# Mutating an antibody Fv against a Bacillales DUF4325 domain-containing protein

The starting design was an antibody Fv that lay across helices and neighbouring loops of a DUF4325 domain-containing protein from Bacillales. All structures and changes in binding described here were predicted by computation, and none was observed in an experiment.

Target sequence: MKISVKKVIDSNIAVSASKGELLFKEVSNALLQNDYVELDFSEITDLTTAFLNVAIGHLYKNFSSEELNEKLKLLNLDELDMYLVTQVIQRVKKNEEEEEEFKQLIKEVLDDGESSSY

Starting design: VH: QVQLQESGPGLVKPSQTLSLTCSFSGFSLSDEVSAVGWIRQPSGKGLEWLAHILGNDKKYYNPSLKSRLTISKDTSKNQVSLKITSVTAADTAVYFCAHINVEFRRYDYWGQGTLVTVSS VL: DIQMTQSTSSLSASVGDRVTITCRASQSISSNLNWYQQKPGKAVKLLIYYASSLASGVPSRFSGSGSGTDYTLTISSLQQEDFATYFCQQRKSLPYTFGQGTKLEIK

Co-folded model of the target and the binder:
């Protein structure tokens, strides 16, 4: 399934989180239908981390990295765009690792407390 | 305010290596939205893009000079360096470094330039 | 590589004149075009990006237009400080290439 980013956000300018939400919903719906998705960034002139955090970064909260690597492709990005996307994805993955480490720490504290004698 | 300043040797002999340094302030290559590029201008000629470097150390070179160019960064010193090996008279130019706004894809701030002459 | 051509290398004008500088790409660049101003001994200044968007701090007498392969920079009423060399640059694809420049001189 090929999705035109310009058509979904109705603009050449991908700078706002609200425009990012439009793309996020379209991509999420396609992935939930078990489709392979190609996002086409043709004619996008401005691309910000504010947009990408929502449109791409939030996908990692709902889908595994393995699913996204298999089912999601980004097309027609230049070297500067790819840099921004890479930074967004790396930040999301780092935050997820830190959240899991924190959750594991809290679980260990709670389990240890429950094992204490009455 | 974003400021960039080039420094270089002024005069280089043919076949030697030309080394340039760009020192900047007002942004950091760690900010995820900045890059630094090098552009040159031979006397009486147009501008020629040479290279740029991103915060994640990804590097891009002009194919016409690719084997002779090396770009590097020192993020903690706010510096970017360019080396050009095996120089000839054709490398005589004013050399500029410039800030690249990654999100809006433009050279929004330039240094004043430094002249390098390749002469025997 | 995409070649950028500024067919006029030098242009003479007087203060108050309307001036148009042209730039042509060897293939369509889809408005991926910037304009820069260069004065001797000064840092190069960005004027226009994405063919028609005015950079921060640039006077409104500067404007850009065009599409496809043909682009123009217009100065609606020339001021003394506008005498300089003007370059276009394509950013459609690497290597990013520049026009040869158009020098705007006092008549």
């Amino acid at each position: 399934m090929k999705i035109s980013v310009k058509k979904v956000i109705d603009s050449n300018i991908a700078v706002s989180a609200s425009k990012g939400e439009l793309l996020f919903k379209e991509v999420s719906n396609a992935l939930l239908q078990n489709d392979y998705v190609e996002l086409d960034f043709s004619e996008i002139t401005d691309l910000t981390t504010a947009f990408l955090n929502v449109a791409i970064g939030h996908l990692y909260k709902n889908f595994s990295s393995e699913e996204l690597n298999e089912k999601l492709k980004l097309l027609n990005l230049d070297e500067l765009d790819m840099y921004l996307v890479t930074q967004v994805i790396q930040r999301v993955k780092k935050n997820e690792e830190e959240e899991e480490e924190f959750k594991q720490l809290i679980k260990e504290v709670l389990d240890d407390g429950e094992s204490s004698s009455y | 305010q974003v400021q960039l300043q080039e420094s270089g040797p002024g005069l280089v002999k043919p076949s030697q290596t030309l080394s340039l340094t760009c020192s900047f302030s007002g942004f950091s290559l760690s900010d995820e939205v900045s890059a630094v590029g090098w552009i040159r201008q031979p006397s009486g000629k147009g501008l020629e893009w040479l290279a740029h470097i991103l915060g994640n150390d990804k590097k891009y070179y002009n194919p016409s000079l690719k084997s002779r160019l090396t770009i590097s960064k020192d993020t903690s010193k706010n510096q970017v360096s360019l080396k050009i090996t095996s120089v000839t008279a054709a490398d005589t130019a004013v050399y500029f470094c410039a800030h690249i706004n990654v999100e809006f894809r433009r050279y929004d701030y330039w240094g004043q330039g430094t002249l390098v002459t390749v002469s025997s | 590589d995409i070649q950028m051509t500024q067919s006029t290398s030098s242009l003479s004008a007087s203060v108050g004149d309307r001036v148009t500088i042209t730039c042509r790409a060897s293939q369509s660049i889809s408005s991926n075009l910037n304009w820069y101003q260069q004065k001797p001994g000064k840092a190069v200044k960005l004027l226009i990006y994405y063919a028609s968007s005015l950079a921060s701090g640039v006077p409104s007498r500067f404007s850009g237009s065009g599409s496809g392969t043909d682009y123009t920079l217009t100065i609606s009423s020339l001021q003394q400080e506008d005498f300089a060399t003007y370059f276009c640059q394509q950013r459609k694809s690497l290597p990013y290439t520049f026009g040869q420049g158009t020098k705007l001189e006092i008549k």

Binder residues carry the prefix H: (heavy chain) or L: (light chain), and unprefixed residues belong to the target. Numbering runs sequentially along each chain and follows no antibody scheme.

On the target's helices, H:Ile100 and H:Val102 met Leu80, H:Leu54 and H:Asn56 rested on Tyr83, and H:Glu32 formed a salt bridge with Arg91. Residues from both chains surrounded Glu79. In the third heavy-chain binding loop, CDR-H3, H:Glu103 and H:Phe104 lay along the stretch from Asp46 to Thr49, while H:Arg105 paired with Asp78 and Asp81. Each variant was made from, and compared with, the best design so far, called the working design.

1. The first variant had glutamine in place of H:Glu103 and tryptophan in place of H:Phe104. The glutamate had touched Thr48 and Leu84 and hydrogen-bonded to the backbones of Leu47 and Thr49, while the phenylalanine had rested on Asp46. The pair was predicted to be very harmful and was dropped. No reliable binding arrangement emerged, so neither the lost charge nor the larger ring could be singled out.

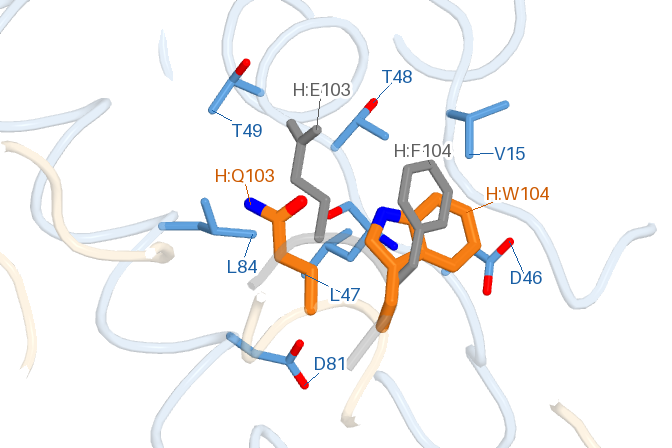
Glutamine in place of H:Glu103 and tryptophan in place of H:Phe104, overlaid on the earlier pose near Asp46, Thr48 and Thr49, with old side chains gray, new ones orange and target residues blue. Throughout, dashed lines are the polar contacts of just the one model drawn; a bond that most other predictions lack is treated as absent in the text.

2. Serine went in place of H:Tyr60, which had lain against Glu79, and leucine in place of H:Ile100, which had touched Leu80. This combination was predicted to be helpful and became the working design. H:Ser60 hydrogen-bonded to Glu79, whereas H:Leu100 made no lasting contact. Elsewhere, H:Leu54 reached Leu80, and L:Tyr50 and L:Arg91 gained hydrogen bonds to Thr45, although CDR-H3 lost its bonds to the backbones of Ile44 and Leu47. A small hydroxyl side chain may have suited the carboxylate of Glu79 better than a bulky ring, but either mutation could have driven the gain.

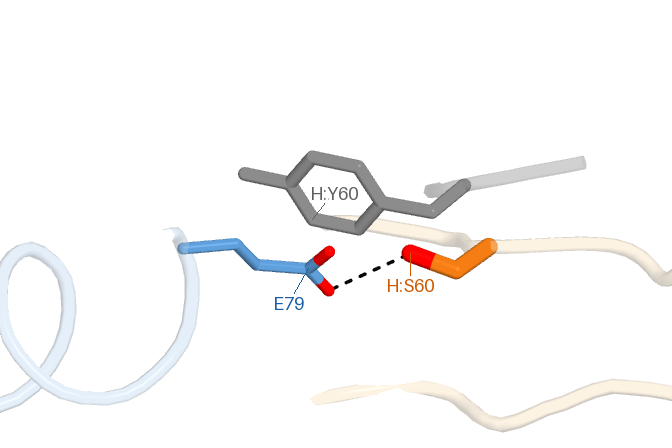
Serine in place of H:Tyr60, shown with target Glu79.

3. Aspartate was tried in place of H:Asn56, a neighbour of Tyr83. The mutation was predicted to be harmless but brought no gain, so asparagine stayed. Aspartate rested on Tyr83 in the same way, suggesting that this contact tolerated a negative charge on a side chain of similar shape.

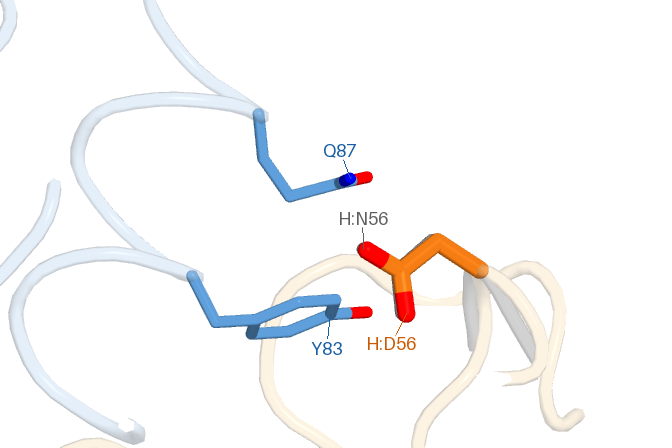
Aspartate in place of H:Asn56, beside target Tyr83 and Gln87.

4. This variant combined proline in place of H:Gly55 with serine in place of H:Asn56. The glycine backbone had hydrogen-bonded to Tyr83, and the asparagine had leaned on the same residue. Predicted to be harmless, with no real advantage, the pair was not adopted. Serine kept the contact with Tyr83, which proline only grazed. L:Leu94 gained a contact with Glu79 while H:Glu32 lost one with Gln87, so gains and losses may have cancelled.

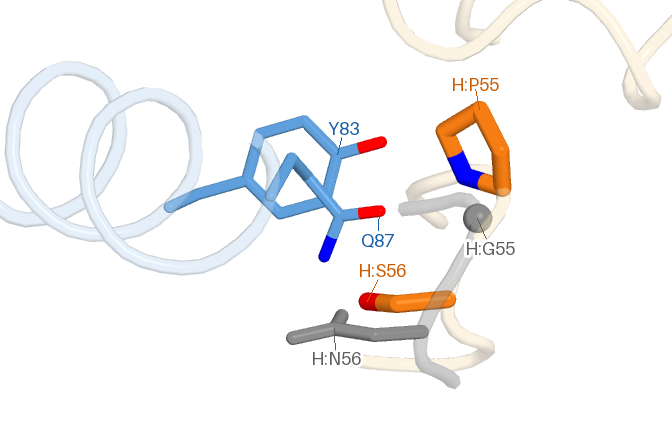
Proline in place of H:Gly55 and serine in place of H:Asn56, with target Tyr83 and Gln87.

5. In the light chain, glutamine was put in place of L:Asn32, which had made no consistent contact with the target. The mutation was predicted to be helpful and was carried forward. L:Gln32 settled against Thr45. Glutamine offers the same amide on a side chain one carbon longer, and that extra reach probably closed a gap.

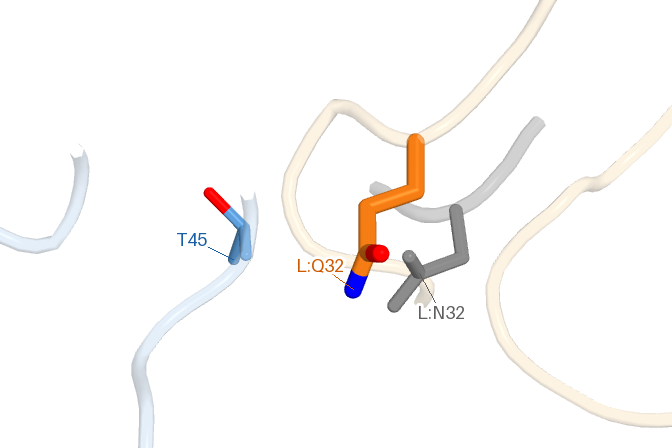
Glutamine in place of L:Asn32, shown with target Thr45.

6. Threonine in place of H:Asn56 was paired with leucine in place of H:Val102. The asparagine had touched Tyr83, and the valine had nestled against Leu80 and Leu84. Together the mutations were predicted to be very harmful, and both were discarded. The Fv took up a different pose, with threonine only brushing Leu80 and Leu84, and leucine scarcely reaching Val15 and Thr48. Leucine may have been too large for the valine's site, although the branched threonine could also have contributed.

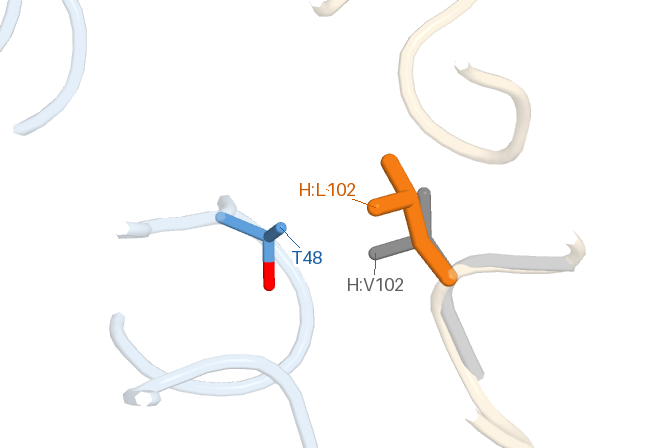
Leucine in place of H:Val102 near target Thr48, with the earlier binder overlaid on the variant's pose.

7. Phenylalanine was placed at two sites, in place of H:Ser60 and of L:Tyr50. The serine had hydrogen-bonded to Glu79, and the tyrosine had lain on Ile13 and Thr45, hydrogen-bonding to the latter. This variant was predicted to be harmful and was set aside. H:Phe60 touched Glu79 and Leu80, and L:Phe50 kept the tyrosine's packing, but both hydrogen bonds vanished, as did contacts from H:His52 and H:Lys58 to Glu79. Nonpolar rings apparently served these polar partners less well, though the cost at each site was not separated.

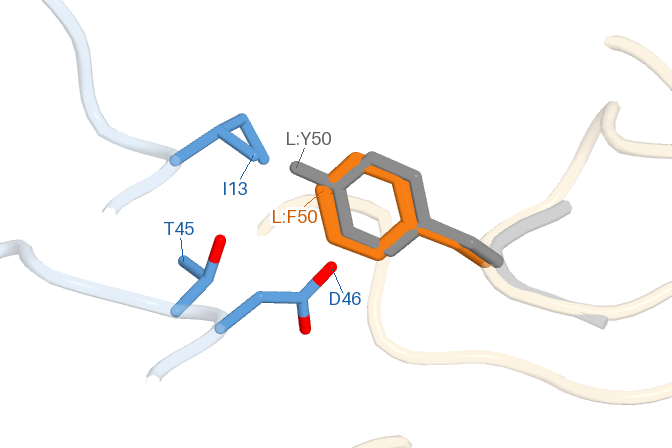
Phenylalanine in place of L:Tyr50, with target Ile13, Thr45 and Asp46.

8. Proline in place of H:Gly55 was now combined with phenylalanine in place of L:Tyr96. In the current working design, the glycine had only grazed Tyr83 and the tyrosine had only grazed Leu80. The pair was predicted to be helpful, and both mutations joined the working design. Proline sat against Tyr83 and H:Phe104 gained a contact with Val15, while L:Phe96 remained marginal. H:His52 lost its hydrogen bond to Glu79, and H:Glu32 its packing against Arg91. Proline may have added nonpolar surface and stiffened its loop, but it had brought no gain in variant 4 and could not be given sole credit.

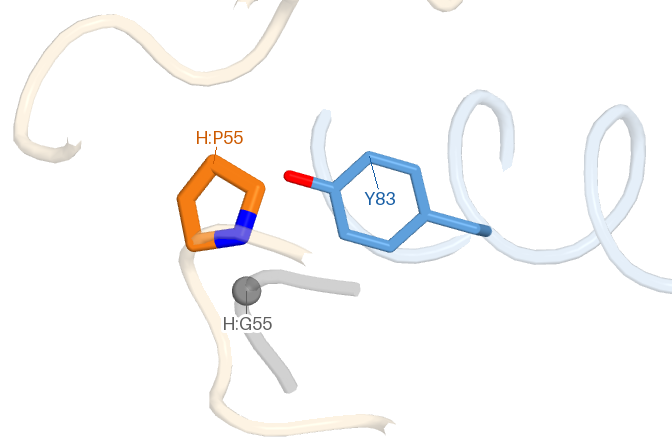
Proline in place of H:Gly55, beside target Tyr83.

9. Aspartate went in place of H:Leu54, which had contacted Leu80 and Tyr83, and histidine in place of H:Phe104, which had covered Val15, Asp46 and Thr48. The result was predicted to be very harmful, leaving the working design unchanged. The variant could not be placed on the target with confidence. Both mutations made hydrophobic contact residues more polar, a plausible cause that no contacts were available to confirm.

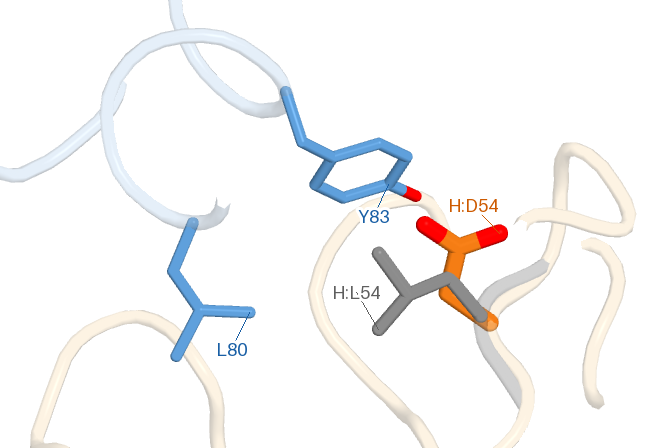
Aspartate in place of H:Leu54, overlaid on the earlier pose with target Leu80 and Tyr83.

10. This variant carried aspartate in place of H:Glu32 and asparagine in place of H:Phe104. The glutamate had paired with Arg91, touched Gln87 and hydrogen-bonded through its backbone to Tyr83; the phenylalanine had spanned Val15, Asp46 and Thr48. Predicted to be very harmful, the combination was rejected. Aspartate preserved the glutamate's interactions, but asparagine hardly reached Asp46, which pointed to the missing ring as the likelier cause.

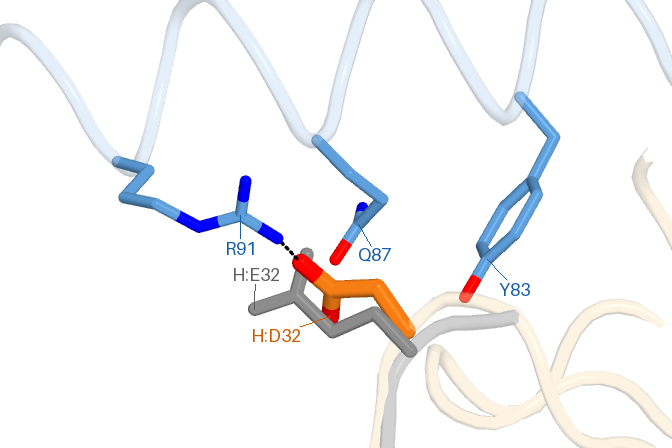
Aspartate in place of H:Glu32, with target Tyr83, Gln87 and Arg91.

11. Asparagine in place of H:Phe104 was then tried alone, at the position facing Val15, Asp46 and Thr48. By itself it was predicted to be very harmful, and phenylalanine stayed. Again only a faint contact with Asp46 remained. This variant isolated the position: the small polar amide probably could not cover the surface that the ring had buried.

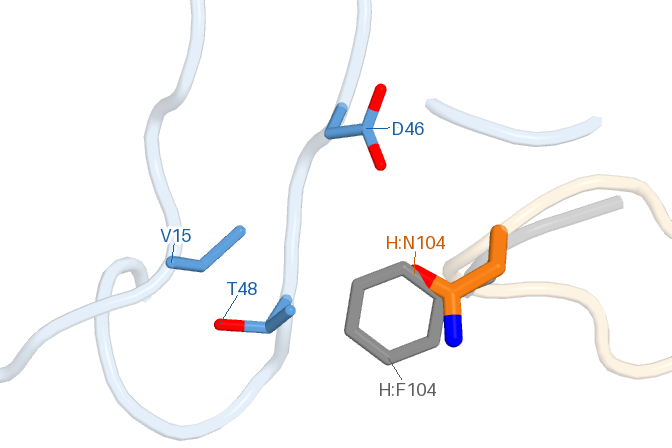
Asparagine in place of H:Phe104, with target Val15, Asp46 and Thr48.

12. Phenylalanine in place of H:Leu54 accompanied a return to tyrosine in place of L:Phe96. The leucine had rested on Leu80 and Tyr83, and L:Phe96 had skimmed Leu80. The mutations were predicted to be harmful and were not kept. Both new residues retained their predecessors' partners, while H:Glu32 lost contact with Gln87. That loss had been tolerated in variant 4, so the contacts did not clearly explain the decline.

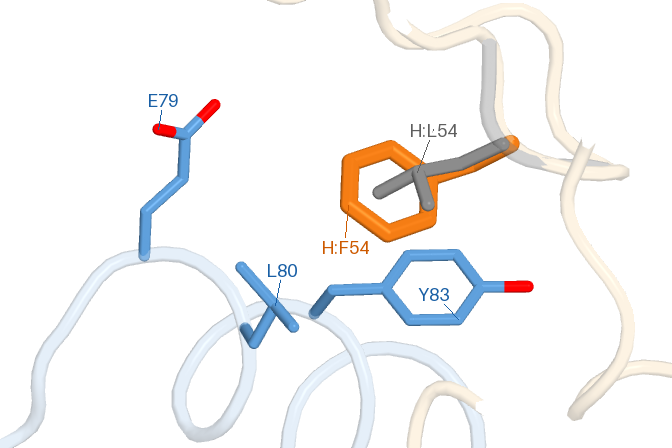
Phenylalanine in place of H:Leu54, near target Glu79, Leu80 and Tyr83.

13. Isoleucine was put in place of H:His52, and tyrosine in place of H:Glu103. The histidine had only brushed Glu79 and Leu80, whereas the glutamate had touched Thr48 and Leu84 and hydrogen-bonded to both the backbone and side chain of Thr49. This pairing was predicted to be very harmful and was abandoned. Isoleucine found no stable partner. Tyrosine kept most of the glutamate's contacts but lost the bond to the Thr49 backbone, and neighbouring H:Phe104 came away from Val15 and Thr48. The bulky tyrosine may have unseated CDR-H3, though a cost from isoleucine could not be excluded.

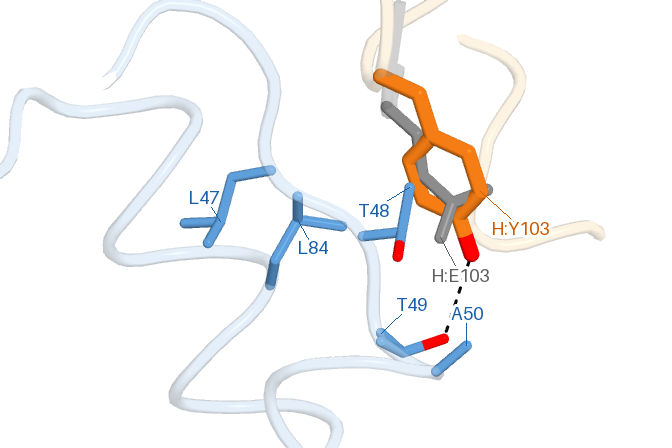
Tyrosine in place of H:Glu103, with target Thr48, Thr49 and Leu84.

14. Phenylalanine in place of H:Leu54 was combined with asparagine in place of H:Phe104. The old residues had lain against Leu80 and Tyr83, and against Val15, Asp46 and Thr48, respectively. The change was predicted to be very harmful, so the working design stood. H:Phe54 kept the leucine's partners, and new contacts linked H:Asn56 to Gln87 and L:Leu94 to Leu80. These apparently could not compensate for H:Asn104, which again scarcely met Asp46.

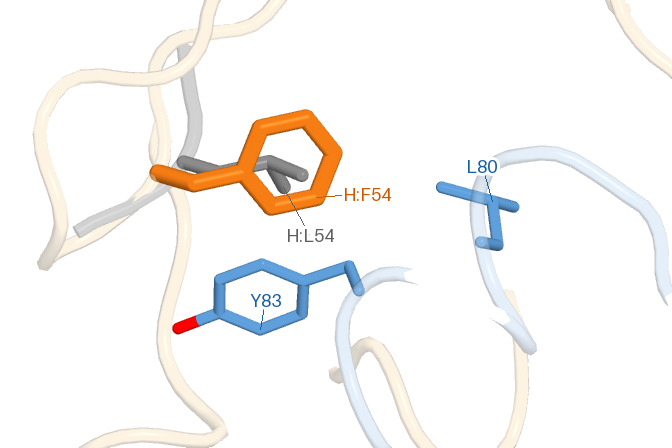
Phenylalanine in place of H:Leu54, beside target Leu80 and Tyr83.

15. Aspartate went in place of both H:Glu32, the partner of Tyr83, Gln87 and Arg91, and H:Phe104, the partner of Val15, Asp46 and Thr48. The double mutation was predicted to be harmful and was dropped. H:Asp32 kept its contacts and added a hydrogen bond to Gln87, but H:Asp104 brought a negative charge close to Asp46, and L:Tyr50 lost its packing against Thr45. Loss of the ring and charge repulsion were likely costs. The contacts did not establish why the penalty was smaller than with asparagine.

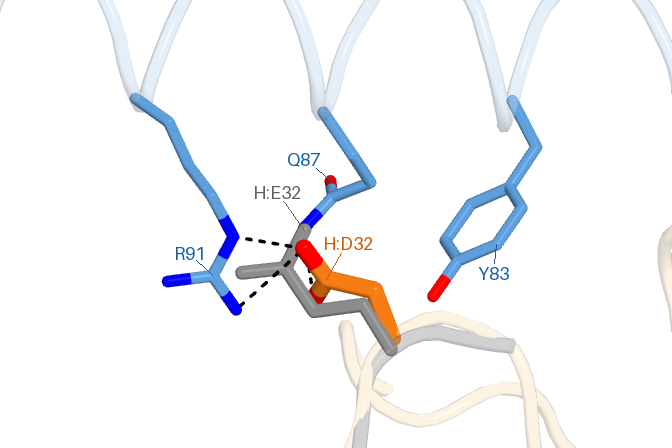
Aspartate in place of H:Glu32, near target Tyr83, Gln87 and Arg91.

16. Valine in place of H:Glu103 came with histidine in place of L:Arg91. The glutamate had hydrogen-bonded to Thr49 and touched Thr48 and Leu84; the arginine had bonded to the Thr45 backbone and formed a salt bridge with Asp46. These mutations were predicted to be very harmful, and neither was retained. No dependable pose was found. Removing two charged anchors from the same stretch of target was a plausible explanation, but their shares remained unknown.

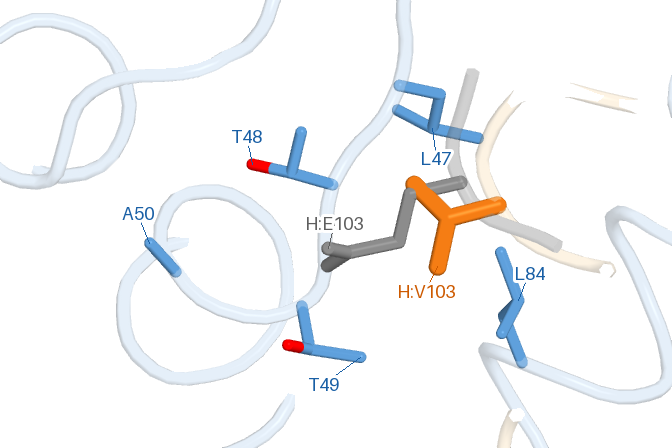
Valine in place of H:Glu103, overlaid on the earlier pose with target Thr48, Thr49 and Leu84.

17. Tyrosine was tried in place of L:Leu94, which had made only a glancing contact with Glu79. It was predicted to be harmful, and leucine was kept. Tyrosine both lay against Glu79 and hydrogen-bonded to it, so the contacts did not explain the result. Added interactions were no guarantee of better predicted binding.

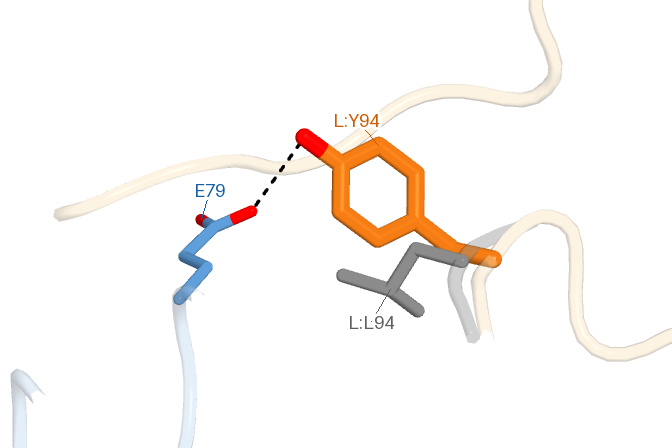
Tyrosine in place of L:Leu94, shown with target Glu79.

The best design overall was variant 8, which carried H:Pro55, H:Ser60, H:Leu100, L:Gln32 and L:Phe96. Together these mutations were predicted to be very helpful relative to the starting design, and the interface was modelled with confidence.

Final design: VH: QVQLQESGPGLVKPSQTLSLTCSFSGFSLSDEVSAVGWIRQPSGKGLEWLAHILPNDKKSYNPSLKSRLTISKDTSKNQVSLKITSVTAADTAVYFCAHLNVEFRRYDYWGQGTLVTVSS VL: DIQMTQSTSSLSASVGDRVTITCRASQSISSQLNWYQQKPGKAVKLLIYYASSLASGVPSRFSGSGSGTDYTLTISSLQQEDFATYFCQQRKSLPFTFGQGTKLEIK

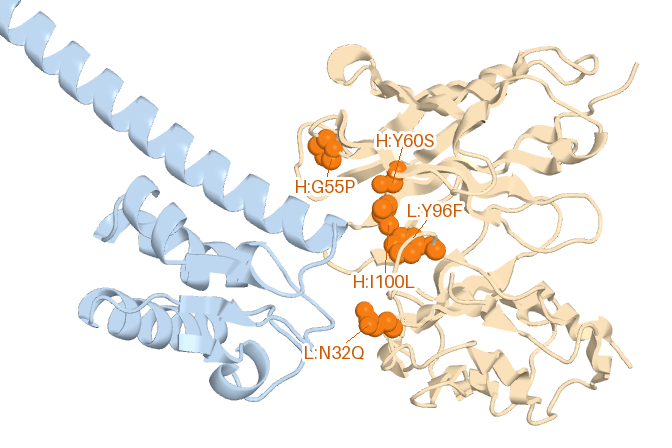
The whole final complex, with the target pale blue, the binder pale orange and the side chains that differ from the start as orange spheres.

The predictions favored a binder that engaged both the loops and the helices of this target. The clearest preference was for phenylalanine at H:104, covering Val15, Asp46 and Thr48. Around it they favored polar partners: glutamate at H:103 for Thr49, arginine at L:91 for Asp46, and glutamine at L:32 and tyrosine at L:50 for Thr45. On the helices, they favored modest nonpolar side chains (H:Leu54, H:Pro55 and H:Val102) against Leu80, Tyr83 and Leu84, a small hydroxyl at H:60 for Glu79, and an acid at H:32 for Arg91. H:Arg105 paired with Asp78 and Asp81 but was never varied, and H:56 tolerated aspartate or serine.

The predictions disfavored small polar residues at H:104 and tyrosine at L:94. On the weaker evidence of paired mutations, they also disfavored replacing H:Glu103, enlarging H:Leu54 or H:Val102, putting a negative charge at H:54, and removing the hydroxyls that met Glu79 and Thr45.